# Fitting an antibody to a ribonuclease regulator domain

A tryptophan lies on a strand of the Regulator of ribonuclease activity B domain-containing protein from Jannaschia, in a site that mixes hydrophobic and acidic side chains. Every structure and binding outcome here comes from computer prediction, with nothing measured experimentally.

Target: MTFDYAAQKAETERLWAEMSAAHDLPAEGRLDLHFFPDGADADATEFMGWLEDNGFEVEHYPADDDPEEGDDGRETIEAQTGVMPLSPATIHAEERRTTEAALRFGFRPDGWGFMGA

Starting antibody Fv: VH: QVQLVESGGGVVRPGRSLRLSCAASGFTVRNSEMNWVRQAPGKGLEWVAYIERRGDTTYYRDSVKGRFTISRDDSKNTLYLQMNSLRTEDTAVYYCARADIYYYFNPNPVRWINVWGLGTTVTVSS VL: DIVMTQSPLSLSVTPGEPASISCRSSQSLVNPNGYNLLDWYLQKPGHSPQLLIYLASNRFSGVPDRFSGSGSGTEYTLKISRVEAEDVGVYYCMQTYQDPLTFGQGTKLEIK

The predicted pose of the binder on its target:
């Protein structure tokens, strides 16, 4: 089963449209991208290495056997860009690039976010 | 460093008006969600109003709606609260406050107030 | 409006001992993404409030690690593992789930 990049793009466009109709979004900022393992073969070390080599600041949250209430405790990798233009096109460009890498190392994308102020 | 300083408080009779100012330094008011929060003497905190970043979209608690107006002047990096038709129950210390906003894969952003001003005292009495 | 109820309203603690403050909301504060939209503030005597914990469990920058937050849904807890003299003041929870934003009544913490 191949990853559906067209669906990812469409969802980003839809969410941006909903957010911008409700809020005054920033023209630029640091984009956060989130990932979780897609099975036992996920290679966090290699994926984080790729992210660092490609200019991301990386935070790794290992799996937690005793998660806080409201937390699922699963392993998560967060990648943050430098300051960049924020738009559906620029967000999806980063989604596409990082998702291609994530899938090679056994990770899946889990959305994006950015600070408003 | 980031700082908020309120001014314009005072003692007034019921039915009068006051305008509070909040001078910001270390960040741009236009780029932030700004809030007013008040605290009556010996009482807890009560949210009053906020203004969304970069726009004129404003929200008020019911008890002040129609009497209070939150606004900002981007050229002076200053937030305002115009308080008309003041009542004795409006007596409080008024704090200006900045919230961080996080937008994520959901149209409902989250926020938290992370910078508070020093407060300015408003007393409404006959 | 969402009613936020804190307990206890007053707490007297021997220095070095733990303290626990609870906050209950009249409805769930969990958004569709699983975030708990509940923050904790400390107002020291004669000072403005300051943020301690945001989104139920995230410690704000510069806040000592003896402070921790937990909870979900309608019940939330702020814990101080070892109370120090500088921790005196009034603690407030606040919900940001819906307008109007509302605070708890406050919990006054004193040193015995």
């Amino acid at each position: 089963m191949t990853f559906d990049y067209a669906a990812q793009k469409a969802e980003t466009e839809r969410l941006w449209a909903e957010m911008s109709a409700a809020h005054d979004l920033p023209a630029e900022g640091r984009l956060d991208l989130h990932f979780f393992p897609d099975g036992a073969d996920a290679d966090a070390t290699e994926f984080m290495g790729w992210l660092e080599d490609n200019g991301f600041e990386v935070e790794h949250y290992p799996a937690d056997d005793d998660p806080e209430e409201g937390d699922d405790g699963r392993e998560t990798i967060e990648a943050q860009t430098g300051v960049m233009p924020l738009s559906p096109a620029t967000i999806h460009a980063e989604e596409r690039r990082t998702t291609e890498a994530a899938l090679r190392f056994g990770f899946r994308p889990d959305g994006w976010g950015f600070m408003g102020a | 460093q980031v700082q908020l300083v309120e001014s314009g408080g005072g003692v007034v009779r019921p039915g009068r008006s006051l305008r509070l100012s909040c001078a910001a330094s270390g960040f741009t008011v236009r780029n932030s969600e700004m809030n007013w929060v008040r605290q009556a003497p010996g009482k807890g905190l009560e949210w009053v109003a906020y203004i969304e970043r970069r726009g004129d979209t404003t929200y008020y608690r019911d008890s002040v709606k129609g009497r209070f107006t939150i606004s900002r002047d981007d050229s002076k990096n200053t937030l305002y609260l115009q308080m008309n038709s003041l009542r004795t129950e409006d007596t409080a210390v008024y704090y200006c406050a900045r919230a961080d906003i996080y937008y994520y894969f959901n149209p409902n952003p989250v926020r938290w107030i992370n910078v508070w001003g020093l407060g300015t005292t408003v007393t409404v009495s006959s | 409006d969402i009613v936020m109820t804190q307990s206890p309203l007053s707490l007297s603690v021997t220095p070095g001992e733990p303290a626990s403050i609870s906050c209950r909301s009249s409805q769930s504060l969990v958004n569709p993404n699983g975030y708990n939209l509940l923050d904790w503030y400390l107002q020291k005597p004669g000072h403005s409030p300051q943020l301690l914990i945001y989104l139920a469990s995230n410690r704000f920058s510069g806040v000592p690690d003896r402070f921790s937050g937990s909870g979900s849904g309608t019940e939330y807890t702020l814990k101080i593992s070892r109370v120090e003299a500088e921790d005196v003041g009034v603690y407030y929870c606040m919900q940001t789930y819906q307008d109007p934003l509302t605070f708890g009544q406050g919990t006054k913490l004193e040193i015995k």

HC and LC denote the antibody's heavy and light chains, each numbered sequentially. All swaps are in the HC, and each variant is built on, and compared with, the best design so far.

## The strands and the neighbouring loop

Problem: What does isoleucine in place of HC Tyr102, in CDR-H3, do?

Solution: The variant ranks far worse and is dropped. The tyrosine hydrogen-bonds to target Asp32 and rests against Asp32, Gly113, Phe114 and Met115. Isoleucine has neither ring nor hydroxyl, a plausible cause, though no reliable complex emerges to inspect.

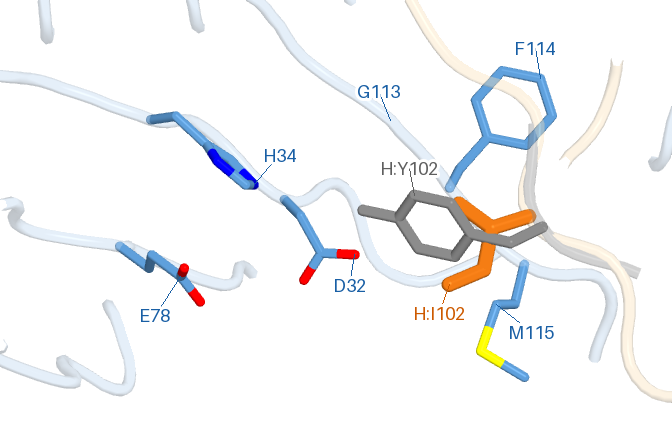
Isoleucine (orange) in place of HC Tyr102 (gray), with target residues including Asp32, Phe114 and Met115 in blue. Here and below, any dashes link polar atoms that lie close in one sampled model; the discussion ignores those that don't recur across predictions.

Problem: How does asparagine in place of HC Arg53, in CDR-H2, fare?

Solution: It is predicted to improve binding and is kept. Arginine hydrogen-bonds to the backbone of target Asp24, whereas asparagine only grazes His23 and Asp24 in that loop. The backbone bond from HC Pro107 to target His23 also disappears, so the contacts do not explain the gain.

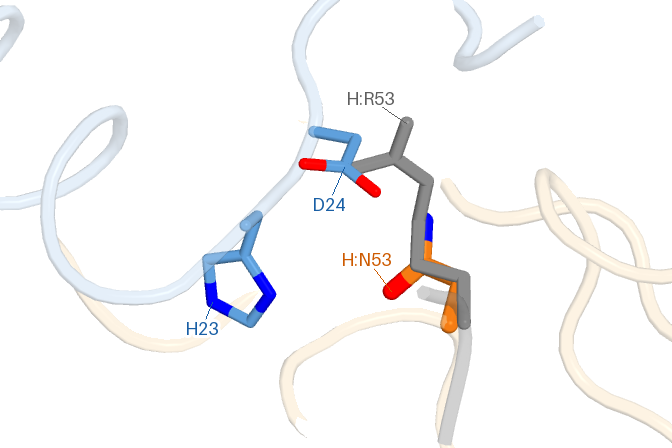
Asparagine in place of HC Arg53 near target His23 and Asp24, with the old binder overlaid on the new pose.

## The aromatic residues of CDR-H3

Problem: What follows from isoleucine in place of HC Tyr103, together with leucine in place of HC Asn106?

Solution: This is a far poorer predicted binder, and neither swap stays. HC Tyr103 nestles among target Met19, His23, Leu25, Phe114 and Gly116 and pairs with the Phe114 backbone, while HC Asn106 merely brushes target Leu15 and Met19. Losing the ring seems the likelier cause, but the swaps come together and the variant cannot be placed with confidence.

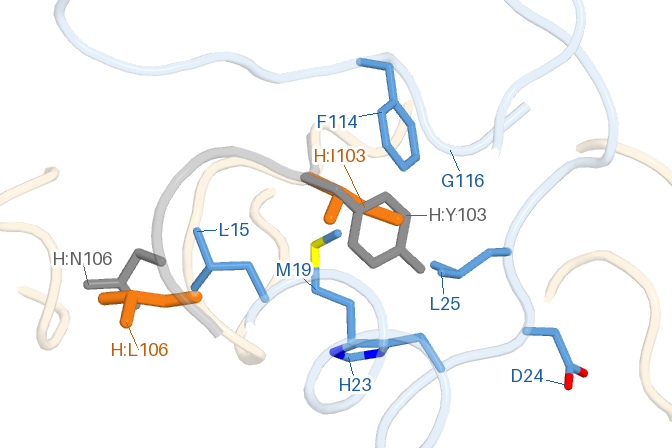
Isoleucine and leucine in place of HC Tyr103 and Asn106, with target Leu15, Met19, His23 and Phe114.

Problem: How does leucine in place of HC Trp112 rank?

Solution: It ranks far worse, so tryptophan stays. The broad indole lies against target Met115 and may also brace CDR-H3. The smaller leucine may do neither, though its binding geometry is uncertain.

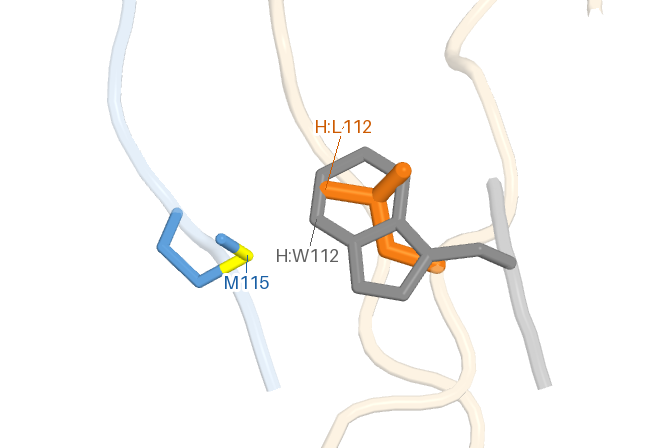
Leucine in place of HC Trp112, with target Met115.

Problem: What about histidine in place of HC Tyr102?

Solution: It is predicted to impair binding severely and is set aside. No dependable pose results. Histidine is aromatic but shorter, and may be unable to reach target Asp32 while covering Gly113 to Met115.

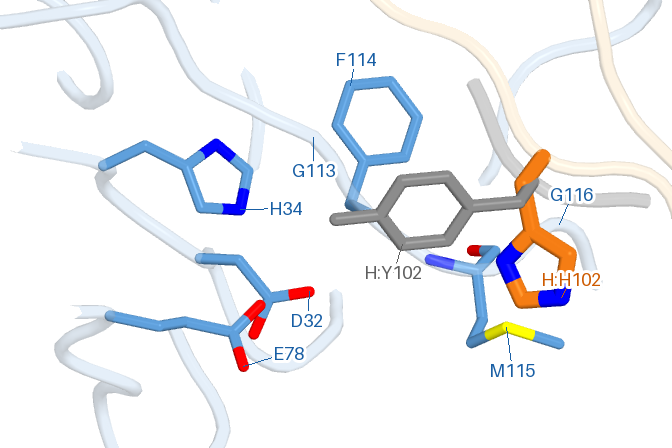
Histidine in place of HC Tyr102, overlaid on the earlier pose, with target Asp32, Phe114 and Met115.

## Across the three HC loops

Problem: What is the effect of serine in place of HC Asn31, in CDR-H1?

Solution: The variant ranks better and becomes the best design so far. Asparagine sits against target Ala117, while serine only skims Asp24 and Ala117. A smaller residue may fit this edge more easily, but the contacts give no clear reason.

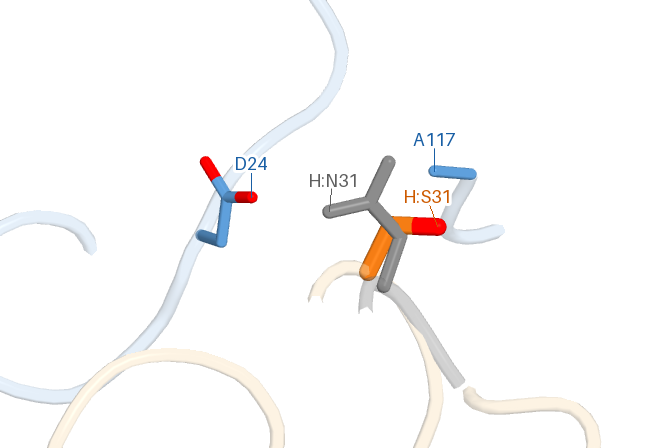
Serine in place of HC Asn31, with target Asp24 and Ala117.

Problem: With HC Ser31 present, how does histidine in place of HC Tyr102 fare?

Solution: Again it is predicted to be highly damaging and is dropped. Tyrosine still bonds to target Asp32 in this background, whereas histidine yields no trustworthy arrangement.

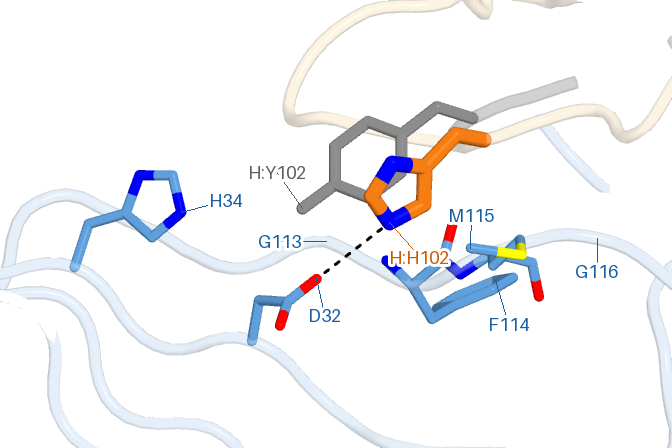
Histidine in place of HC Tyr102, with target Asp32, His34 and Met115.

Problem: What comes of glycine in place of HC Arg54, in CDR-H2, plus lysine in place of HC Phe105, in CDR-H3?

Solution: The result is a far better predicted binder, and both swaps carry forward. Arginine leans on target His23 and Asp24, while glycine hardly meets Asp24. Phenylalanine contacts target Glu11, Leu15, Gly111 and Trp112. Lysine instead lies along Asp110 and Gly111 and forms a salt bridge with Asp110, keeping the backbone bond to target Trp112.

Nearby, HC Tyr104 gains contact with target His34 and a hydrogen bond to the Asp110 backbone, and HC Tyr102 settles against target Asp32 again. Charge pairing is an appealing explanation, but neither swap can be credited alone.

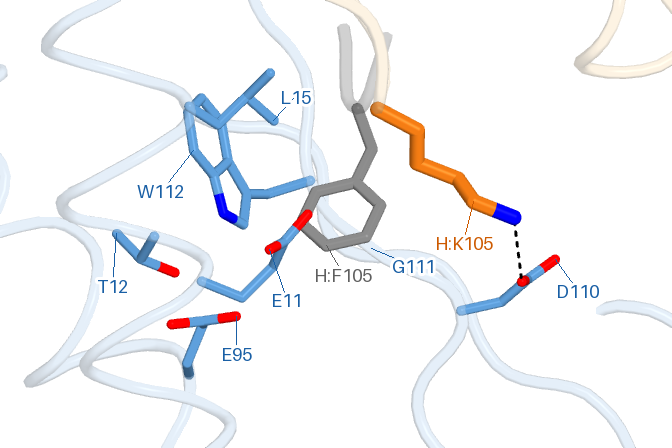
Lysine in place of HC Phe105, with target Glu11, Leu15, Asp110 and Trp112.

Problem: Does serine in place of HC Asn106 change anything?

Solution: It is predicted to be tolerated, ranking about the same, and asparagine is retained. Both small polar residues make only glancing contact with Leu15 and Met19 on the target's helix.

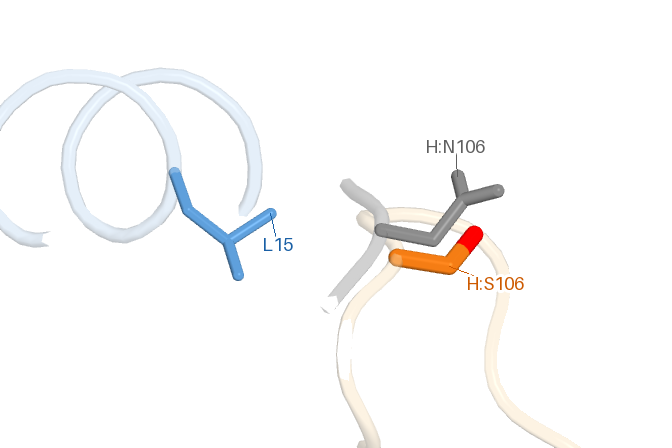
Serine in place of HC Asn106, with target Leu15.

## Around target Asp110 and Asp24

Problem: How do phenylalanine in place of HC Val29 and arginine in place of HC Tyr104 perform together?

Solution: They rank worse and are not kept. HC position 29, in CDR-H1, has no steady target contact either way. Like tyrosine, arginine touches target His34 and bonds to the Asp110 backbone. It adds a hydrogen bond to His34 and a salt bridge to Asp110, but gives up packing against target Trp112. HC Lys105 also stops resting on Asp110. The two positive residues may compete, although the CDR-H1 swap could contribute.

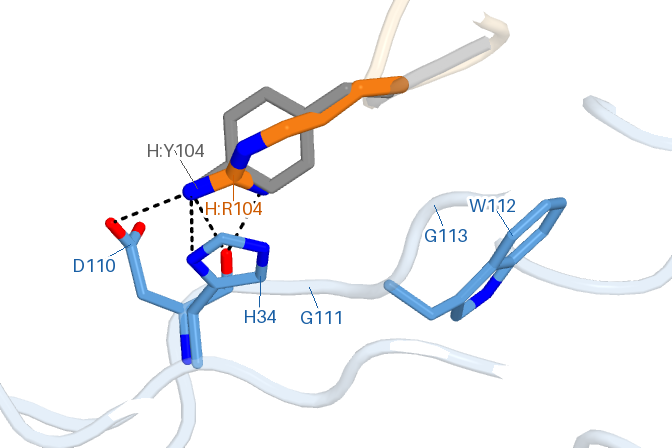
Arginine in place of HC Tyr104, with target His34, Asp110 and Trp112.

Problem: What does glutamate in place of HC Gly54 do?

Solution: It is predicted to impair binding, so glycine stays. Either residue scarcely reaches target Asp24, but that aspartate now loses its salt bridge with HC Arg30 and its backbone bond with HC Asn53. HC Pro107 regains its bond to target His23. Repulsion between the two acids may unsettle this edge.

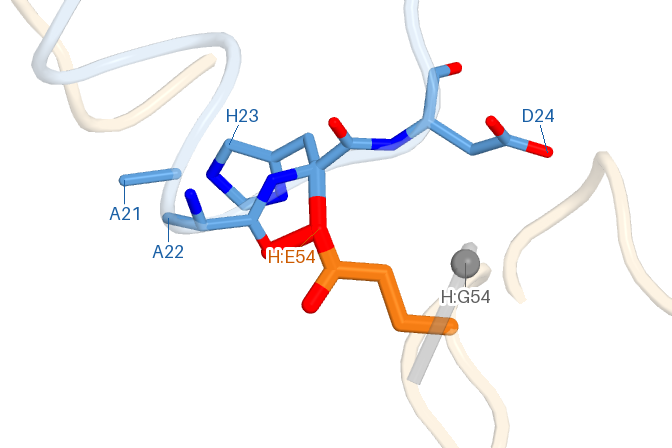
Glutamate in place of HC Gly54, with target Ala22, His23 and Asp24.

## The tyrosines along the strands

Problem: What happens with phenylalanine in place of HC Tyr103 and asparagine in place of HC Tyr104?

Solution: This is a poorer predicted binder, and both tyrosines remain. Phenylalanine reproduces the contacts of HC Tyr103. Asparagine loses the hydrogen bonds to target Asp110 and the packing against His34, and only brushes Met19, Trp112 and Gly113.

Elsewhere, HC Tyr102 and Pro107 lose packing against target Asp32 and Glu18 respectively, while HC Asn53 gains a bond to target His23. The short asparagine at HC position 104 is the likelier cause, though it is not tested alone.

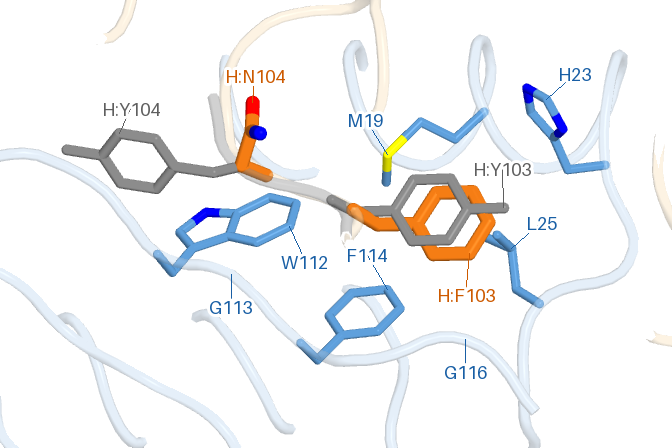
Phenylalanine and asparagine in place of HC Tyr103 and Tyr104, with target Met19, His23, Trp112 and Phe114.

Problem: In the present background, how does isoleucine in place of HC Tyr102 rank?

Solution: It ranks far worse and is discarded. Of the tyrosine's partners only target Met115 remains, suggesting that isoleucine cannot span the gap to Asp32. HC Asn53 also loses its bond to target Asp24. New hydrogen bonds from HC Tyr104 to target His34 and from HC Lys105 to the target Asp110 backbone do not compensate.

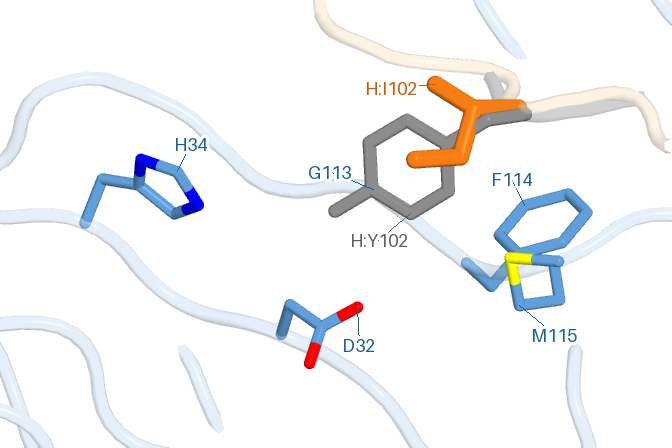
Isoleucine in place of HC Tyr102, with target Asp32, His34 and Met115.

Problem: And leucine in place of HC Tyr102?

Solution: The swap is predicted to be damaging and is not adopted. Leucine likewise keeps only target Met115, losing the Asp32 bond, while HC Tyr104 gains a bond to target His34. Its own contacts do not explain why it costs less than isoleucine.

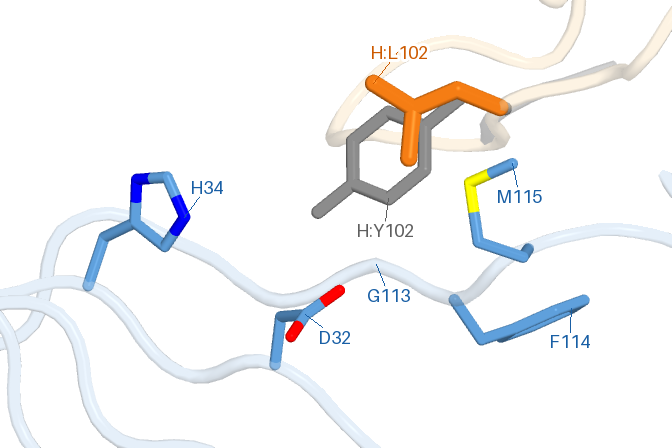
Leucine in place of HC Tyr102, with target Asp32, Phe114 and Met115.

## The whole interface

The best design overall carries HC Ser31, Asn53, Gly54 and Lys105 with an unchanged LC. It ranks far better than the start, and its interface is confidently predicted.

Final design: VH: QVQLVESGGGVVRPGRSLRLSCAASGFTVRSSEMNWVRQAPGKGLEWVAYIENGGDTTYYRDSVKGRFTISRDDSKNTLYLQMNSLRTEDTAVYYCARADIYYYKNPNPVRWINVWGLGTTVTVSS VL: DIVMTQSPLSLSVTPGEPASISCRSSQSLVNPNGYNLLDWYLQKPGHSPQLLIYLASNRFSGVPDRFSGSGSGTEYTLKISRVEAEDVGVYYCMQTYQDPLTFGQGTKLEIK

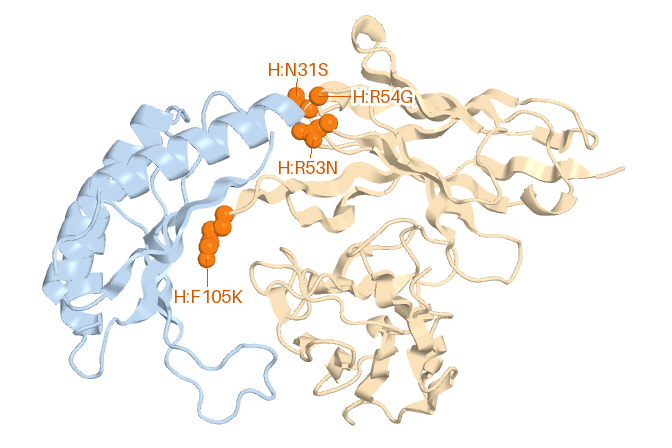
The final complex, with the target pale blue, the binder pale orange and side chains that differ from the start as orange spheres.

The predictions favor a CDR-H3 whose backbone pairs with target Gly116, Phe114 and Trp112 through HC positions 101, 103 and 105. They favor tyrosine at HC 102 to reach target Asp32, and tryptophan at HC 112 against target Met115. Paired swaps suggest, less firmly, an aromatic ring at HC 103, with HC Tyr104 and Lys105 engaging target Asp110.

Near target Asp24, the predictions prefer small, uncharged residues at HC 31, 53 and 54, alongside the salt bridge from HC Arg30. HC 106 accepts asparagine or serine. They disfavor glutamate at HC 54, histidine at HC 102, and aliphatic replacements for the rings at HC 102, 112 and probably 103.